Target: HAD hydrolase, family IA, variant 1, from Anaerostipes (possibly a single domain of it).

Target sequence: MKIDGIIFDIDGTLWDVRDEIALALTREAHNQGHPEINFTSENLTSVFGIPPKEVADLFMSHLPPKERYKLMEDCGNHQIKLVESLNTDRTYPGVKDTIKKLAQQYPLFIVSNCPSGYVRAFMRRNKLSPWIMDYEEQGRTGLSKVENIKLVMERSRLKSPIYIGDTKGDAESAKKAGISFVWASYGFGHVDNPEYSIDDFRELHRLLEQ

Starting minibinder: NRERERQRREALRALDRIDREAEDLDEDDRDFAREQLERARRVVNMALGGDDYDEEEDRLRLRYAEMLVRRARKLL

Predicted complex (target, then binder):
């Protein structure tokens, strides 16, 4: 496989923090006087990759739009703080070592539909900042995943990168960006007839040698 | 120690030579090449300039710096 870079999603691809995120979002909602708003790892799984405003529309439709979007923003900020303070390693087996090895051969990137600051928190918590050349977040740009993939490609002069993700939305975004997709089948979503798939992140380097 | 510091200075001087070669590129290519080289300098300083020594980690860092240099050299 001939590629000039690797772009990763985070949640469901590099690590699983659904329990921690659900706790953080729920605590913030309750703190702001909304005990009826409850997130669980189960209901979060169905909305990973969906823009934050749409998540707010699903969980907070009883609030006026200005209030629900502000609450969702505050929940996201609390999520980032909790993620930075984690005491345990939530990355999938071998992710950190595999990223360090891949960085020797390819420029590495992250593009995620996450709040502003989340990618930085992920990289700091896992000591991956030296190995990731560039990234984008939906929360920072306000752009679609497709647009953020293209933005990273332009800034780093990538012509044929691959995107590694776990959901149908990831596969669709890679297709619309005109790049190959590798499905992380161990993650949160399902992809029909993926061009490539891995059931273990450590196998990515073998896939790339083919 | 002294050997690590010598290696660091030698690596940084090599990067400076490539940076000077980039002067003849057009503005967009020069800026891109120099961004790769500046990142490589930071990585060299991390691998060879710190008090904490980890031979395997430093080797990976230096190989990463070499990848960055190759990206810059493609424009020369």
């Amino acid at each position: 496989m001939k590629i000039d870079g690797i772009i990763f999603d985070i949640d469901g691809t590099l690590w699983d923090v659904r329990d921690e995120i659900a706790l953080a979002l729920t605590r913030e909602a309750h703190n702001q006087g909304h005990p009826e708003i409850n997130f669980t790892s189960e209901n979060l799984t169905s909305v990973f990759g969906i823009p934050p405003k749409e998540v707010a529309d699903l969980f907070m439709s009883h609030l006026p739009p200005k209030e629900r979007y502000k609450l969702m923003e505050d929940c996201g900020n609390h999520q980032i703080k909790l993620v930075e303070s984690l005491n345990t390693d939530r990355t999938y087996p071998g992710v950190k070592d595999t990223i360090k090895k891949l960085a020797q051969q390819y420029p590495l990137f992250i593009v995620s539909n996450c709040p502003s600051g989340y990618v930085r928190a992920f990289m700091r918590r896992n000591k991956l900042s030296p190995w990731i050349m560039d990234y984008e977040e939906q929360g920072r740009t306000g752009l679609s995943k497709v647009e953020n993939i293209k933005l990273v490609m332009e800034r780093s002069r990538l012509k044929s990168p691959i995107y590694i993700g776990d959901t149908k939305g990831d596969a669709e975004s890679a297709k619309k960006a005109g790049i190959s997709f590798v499905w992380a089948s161990y993650g949160f979503g399902h992809v029909d007839n993926p061009e490539y798939s891995i059931d273990d992140f450590r196998e990515l380097h073998r896939l790339l040698e083919q | 120690n002294r050997e690590r510091e010598r290696q660091r200075r030698e690596a940084l001087r090599a990067l400076d030579r490539i940076d000077r070669e980039a002067e003849d590129l057009d503005e967009d290519d020069r800026d891109f090449a120099r961004e790769q080289l500046e990142r490589a300098r930071r990585v060299v300083n991390m691998a060879l300039g710190g008090d904490d020594y980890d031979e395997e980690e430093d080797r990976l860092r230096l190989r990463y710096a070499e990848m960055l240099v190759r990206r810059a050299r493609k424009l020369l």

All structures and binding outcomes here are computed predictions, not measurements.

## Trial 1: Leu60

Tryptophan in place of the binder's Leu60, against the starting design as baseline: predicted binding is far worse. Leu60, on helix 3, rests against the target's Gln104 and Trp131. With tryptophan, the binder cannot be placed reliably on the target. The large indole probably needs more room than this spot offers, and leucine stays.

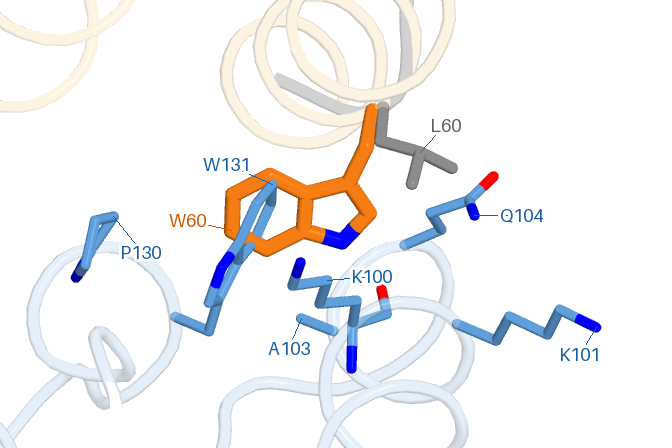
Tryptophan (orange) in place of Leu60 (gray), overlaid on the baseline pose, with target residues including Gln104 and Trp131 in blue. Dashes in these pictures mark polar contacts in a single prediction; the description keeps to bonds found in a majority of the models.

## Trial 2: Met67

Between the baseline and a variant with lysine in place of Met67, the baseline is predicted to bind far better. This helix 3 methionine lies against the target's Tyr106 and Pro107, while the variant has no dependable bound position. Lysine is similarly long and flexible, so the likely problem is a charged tip on a largely nonpolar patch. The mutation is dropped.

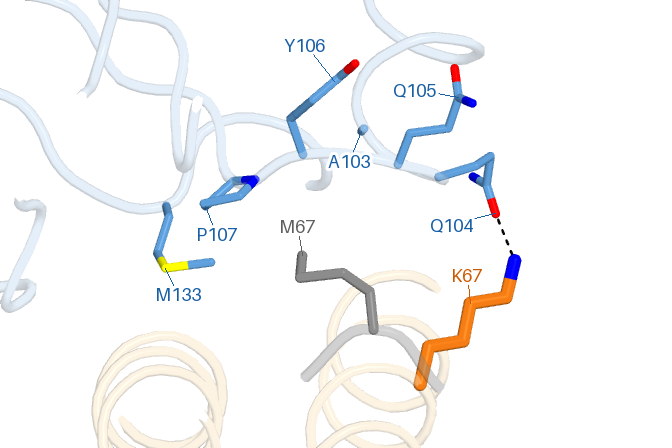
Lysine in place of Met67, with target residues including Tyr106 and Pro107.

## Trial 3: Met67

Glutamate in place of Met67 is expected to leave binding far below the baseline. The packing on the target's Tyr106 and Pro107 again gives way to an uncertain pose. Since both charges fare badly, the cost seems to come from taking a charged group out of water, whatever its sign. Methionine stays.

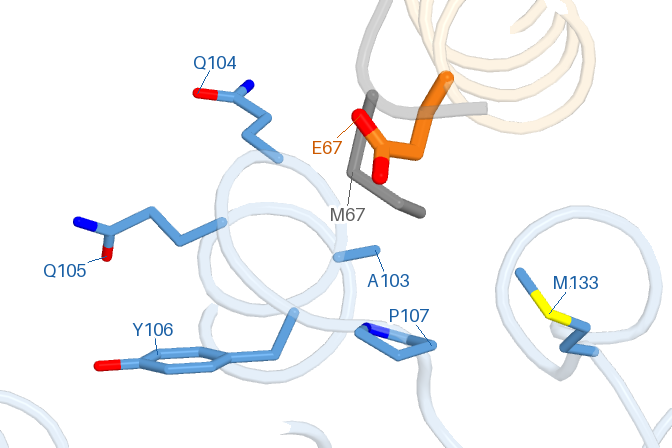
Glutamate in place of Met67, with the target's Ala103 through Pro107 and Met133.

## Trial 4: Arg70

Glutamate in place of Arg70, against the baseline: predicted binding is worse. Arg70, on helix 3, only grazes the target's Gln104, yet the variant lacks a trustworthy pose. So light a contact does not explain the loss, though reversing a charge can have effects at a distance. Arginine is kept.

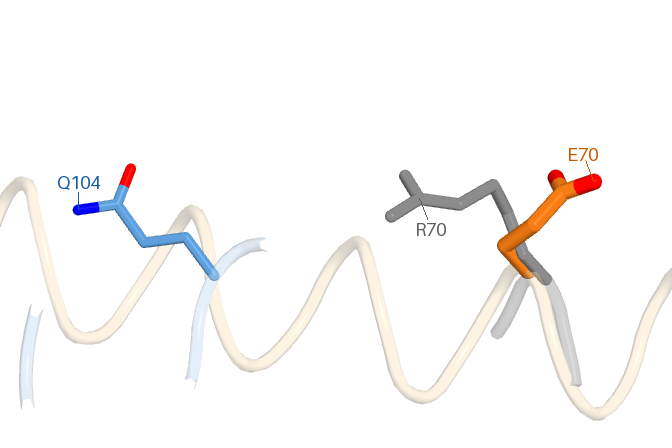
Glutamate in place of Arg70, with the target's Gln104.

## Trial 5: Tyr64

Of the baseline and a variant with histidine in place of Tyr64, the better predicted binder is the variant. Tyrosine at this helix 3 position sits against the target's Ala103 and Trp131. Histidine keeps that packing and adds hydrogen bonds to the target backbone at Ala103 and Pro130. Its smaller ring, with nitrogens on either side, appears to suit a nonpolar site edged by backbone polar groups. His64 enters the baseline.

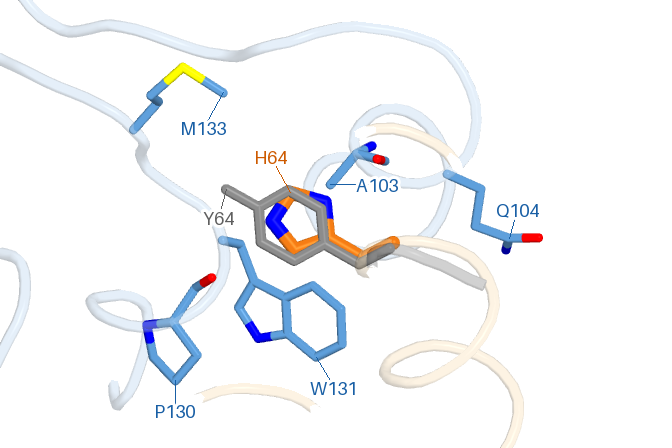
Histidine in place of Tyr64, with target residues including Ala103, Pro130 and Trp131.

## Trial 6: Leu68

Alanine in place of Leu68 makes modelled binding much poorer than the baseline's. Leu68, on helix 3, makes only glancing contact with the target's Met133, but the alanine variant finds no convincing pose. That contact alone hardly accounts for the loss. Leucine may also support the packing between the binder's own helices, which a methyl group would do poorly. Leucine remains.

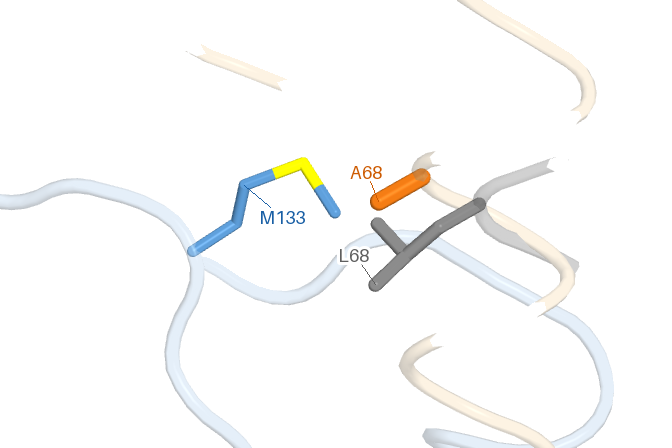
Alanine in place of Leu68, with the target's Met133.

## Trial 7: Glu57

Leucine in place of Glu57, compared with the baseline: far worse in the prediction. Glu57, on helix 3, forms a salt bridge with the target's Lys100 and, in this baseline, also leans on the target's Trp131. The variant's placement is unresolved. Leucine could offer nonpolar contact but cannot pair with lysine, suggesting that the carboxylate is what matters. Glutamate stays.

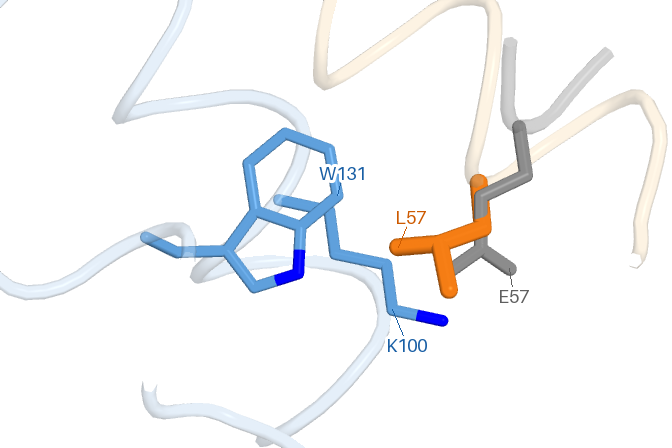
Leucine in place of Glu57, overlaid on the baseline pose, with the target's Lys100 and Trp131.

## Trial 8: Arg39

With methionine in place of Arg39, the prediction strongly favors the baseline over the variant. Arg39 reaches from helix 2 to lie against the target's Met133 and hydrogen bond to its backbone. The variant yields no reliable complex. Methionine retains a long, flexible chain but has no side-chain donor, so the lost hydrogen bond is a plausible cause. Arginine is retained.

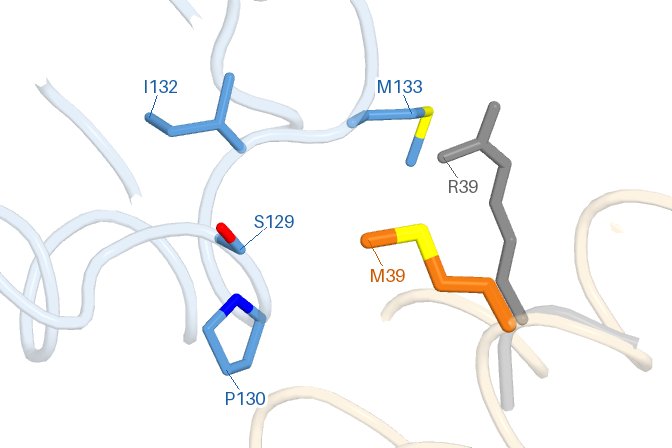
Methionine in place of Arg39, with target residues including Ile132 and Met133.

## Trial 9: Phe32

Tyrosine in place of Phe32 is predicted to make the binder far inferior to the baseline. The phenyl ring, on helix 2, nestles against the target's Ser156 and Arg157, and adding just a hydroxyl leaves the pose in doubt. There may be no space at the ring's tip, or no hydrogen-bond partner for a polar group there. The mutation is set aside.

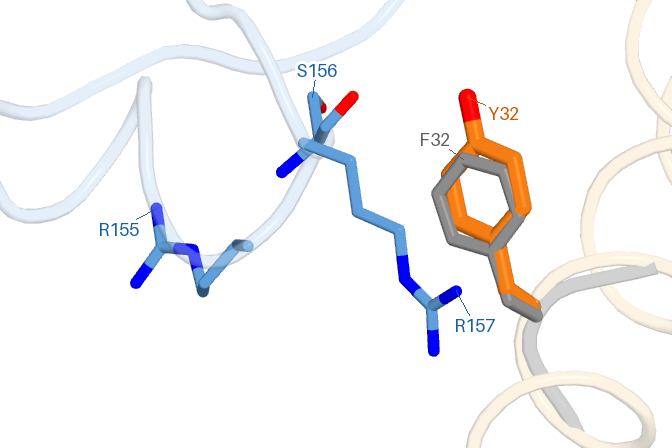
Tyrosine in place of Phe32, overlaid on the baseline pose, with the target's Arg155, Ser156 and Arg157.

## Trial 10: Arg63

Glycine in place of Arg63, against the baseline: predicted binding is far better. Arg63, on helix 3, lies along the target's Gln104 and hydrogen bonds to it, whereas glycine scarcely reaches it. Elsewhere, the binder's Leu68 now packs against the target's Met133, and the binder's Arg71 stops doing so.

The local contacts do not explain the gain, and glycine usually destabilizes a helix. Removing a bulky side chain may let helix 3 settle more favorably on the target. Gly63 joins His64 in the baseline.

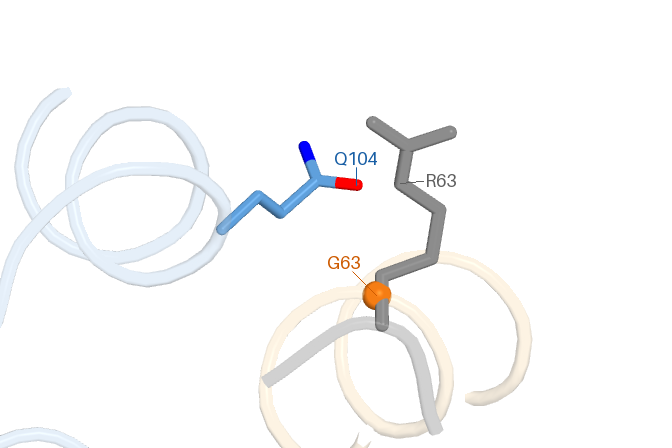
Glycine in place of Arg63, with the target's Gln104.

## Trial 11: Asn45

Between the baseline and a variant with aspartate in place of Asn45, neither is predicted to bind noticeably better. This helix 2 position makes no lasting contact with the target before or after, so the new charge probably just meets solvent. The baseline keeps asparagine.

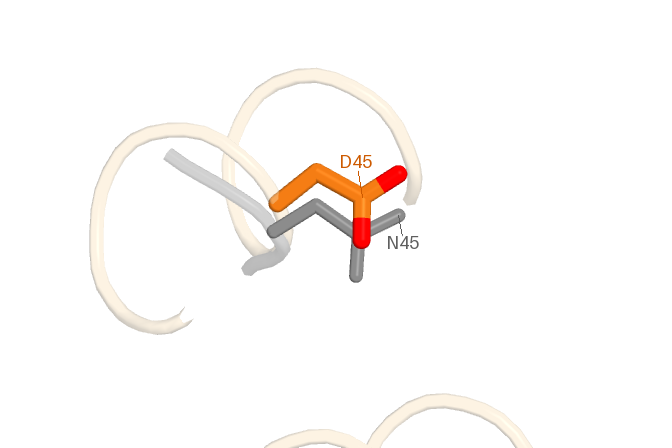
Aspartate in place of Asn45, with no target residue near enough to draw.

## Trial 12: Met67

Histidine in place of Met67 is expected to make binding much weaker than the baseline's. Methionine now spans the target's Gln104, Gln105, Tyr106 and Pro107. Histidine loses Pro107 while keeping the rest, and a new hydrogen bond from the binder's Arg39 to the backbone of the target's Ile132 does not compensate. Together with lysine and glutamate, this suggests a need for a flexible, nonpolar side chain that reaches the proline. Methionine stays.

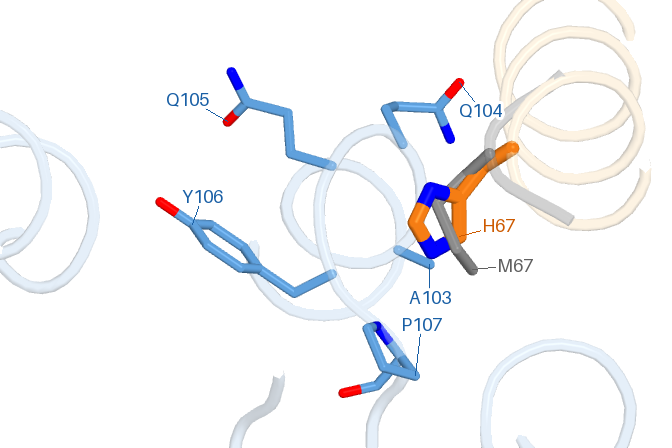
Histidine in place of Met67, with the target's Ala103 through Pro107.

## Trial 13: Arg71

Lysine in place of Arg71, compared with the baseline: computed binding is far worse. Arg71, on helix 3, rests on the target's Pro107 and hydrogen bonds to the target backbone at Ser156. Lysine keeps the charge and that bond, but trades Pro107 for the target's Met133, while the binder's Leu68 loses its packing there. The flat guanidinium group may cover proline in a way that lysine cannot. Arginine is kept.

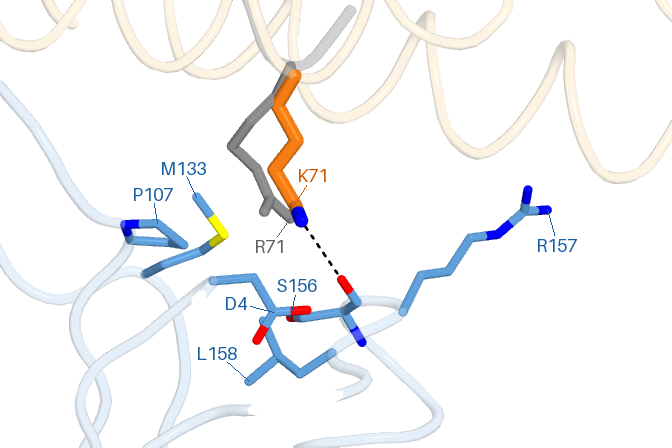
Lysine in place of Arg71, with target residues including Pro107, Met133 and Ser156.

## Trial 14: Glu57

Of the baseline and a variant with arginine in place of Glu57, the baseline is by far the better predicted binder. Glutamate pairs with the target's Lys100, while arginine would bring like charges together, and no credible pose emerges. Since neutral leucine also fares badly, losing the salt bridge may be enough, even without repulsion. Glutamate remains.

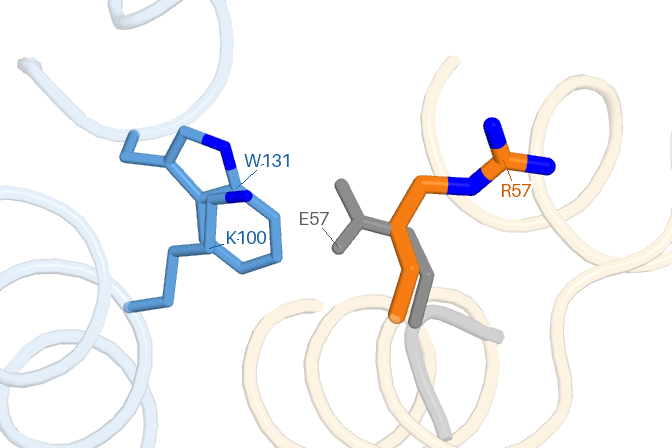
Arginine in place of Glu57, overlaid on the baseline pose, with the target's Lys100 and Trp131.

## Trial 15: Leu68

Threonine in place of Leu68 puts modelled binding far behind the baseline. Leucine now sits against the target's Met133, which threonine only brushes. The binder shifts, losing the backbone hydrogen bond between its Asp28 and the target's Arg157, and the bond from its Arg70 to the target backbone at Gln104. As with alanine, a shorter side chain seems unable to supply the nonpolar bulk that steadies the pose. Leucine stays.

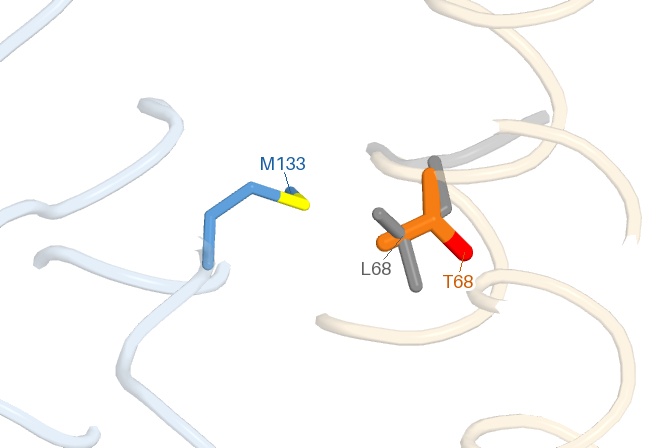
Threonine in place of Leu68, with the target's Met133.

## Trial 16: Arg61

Leucine in place of Arg61, against the baseline: predicted binding is better. Both side chains reach from helix 3 to the target's Trp131, but leucine covers the indole without bringing a charge, which may allow a closer fit. The binder's Glu57 regains contact with that tryptophan, its Leu60 gains a backbone hydrogen bond with the target's Gln104, and its Arg39 bonds to the target backbone at Ile132. Leu61 is carried forward.

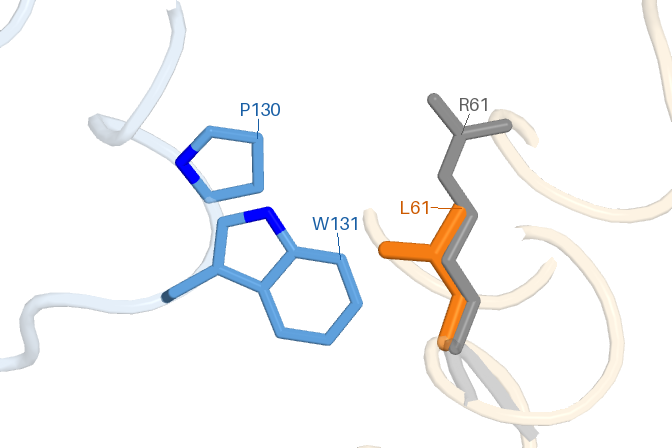
Leucine in place of Arg61, with the target's Pro130 and Trp131.

## Overall best design

The best design has leucine in place of Arg61, glycine in place of Arg63 and histidine in place of Tyr64. It is predicted to bind far better than the start, with a confidently modelled interface.

Final sequence: NRERERQRREALRALDRIDREAEDLDEDDRDFAREQLERARRVVNMALGGDDYDEEEDRLLLGHAEMLVRRARKLL

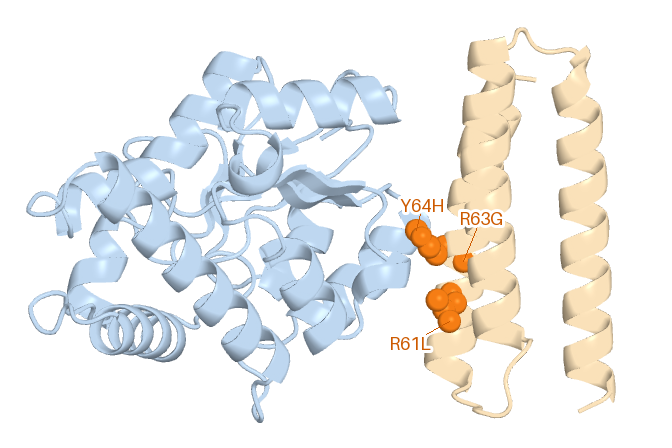
The final complex, with the target in pale blue, the binder in pale orange and the side chains that differ from the start as orange spheres.

## What this target wants

The predictions favor a binder whose helix 3 lays fitted nonpolar side chains on the target: Leu60 and Leu61 on the target's Trp131, Met67 along its Gln104 to Pro107 stretch, and Leu68 on its Met133. From helix 2, Phe32 is favored as a plain phenyl ring against the target's Ser156 and Arg157.

The favored polar residues have specific partners, often in the target's backbone. The binder's His64 bonds there at Ala103 and Pro130, its Arg39 at Ile132 and Met133, its Arg70 at Gln104, and its Arg71 at Ser156 while also covering Pro107. An acid at binder position 57 pairs with the target's Lys100. The binder's Asp28 and Asp29 engage the target's Arg157, and its Met46 meets the target's Pro130, though these positions are untested. At binder position 63, glycine is preferred to arginine despite the lost hydrogen bond.

On the binder, the predictions disfavor extra bulk at 60, a ring hydroxyl at 32, charged or polar replacements at 67, short side chains at 68 and loss of the acid at 57. They also argue against giving up the arginines at 39, 70 and 71, where at 71 even lysine is a poor substitute.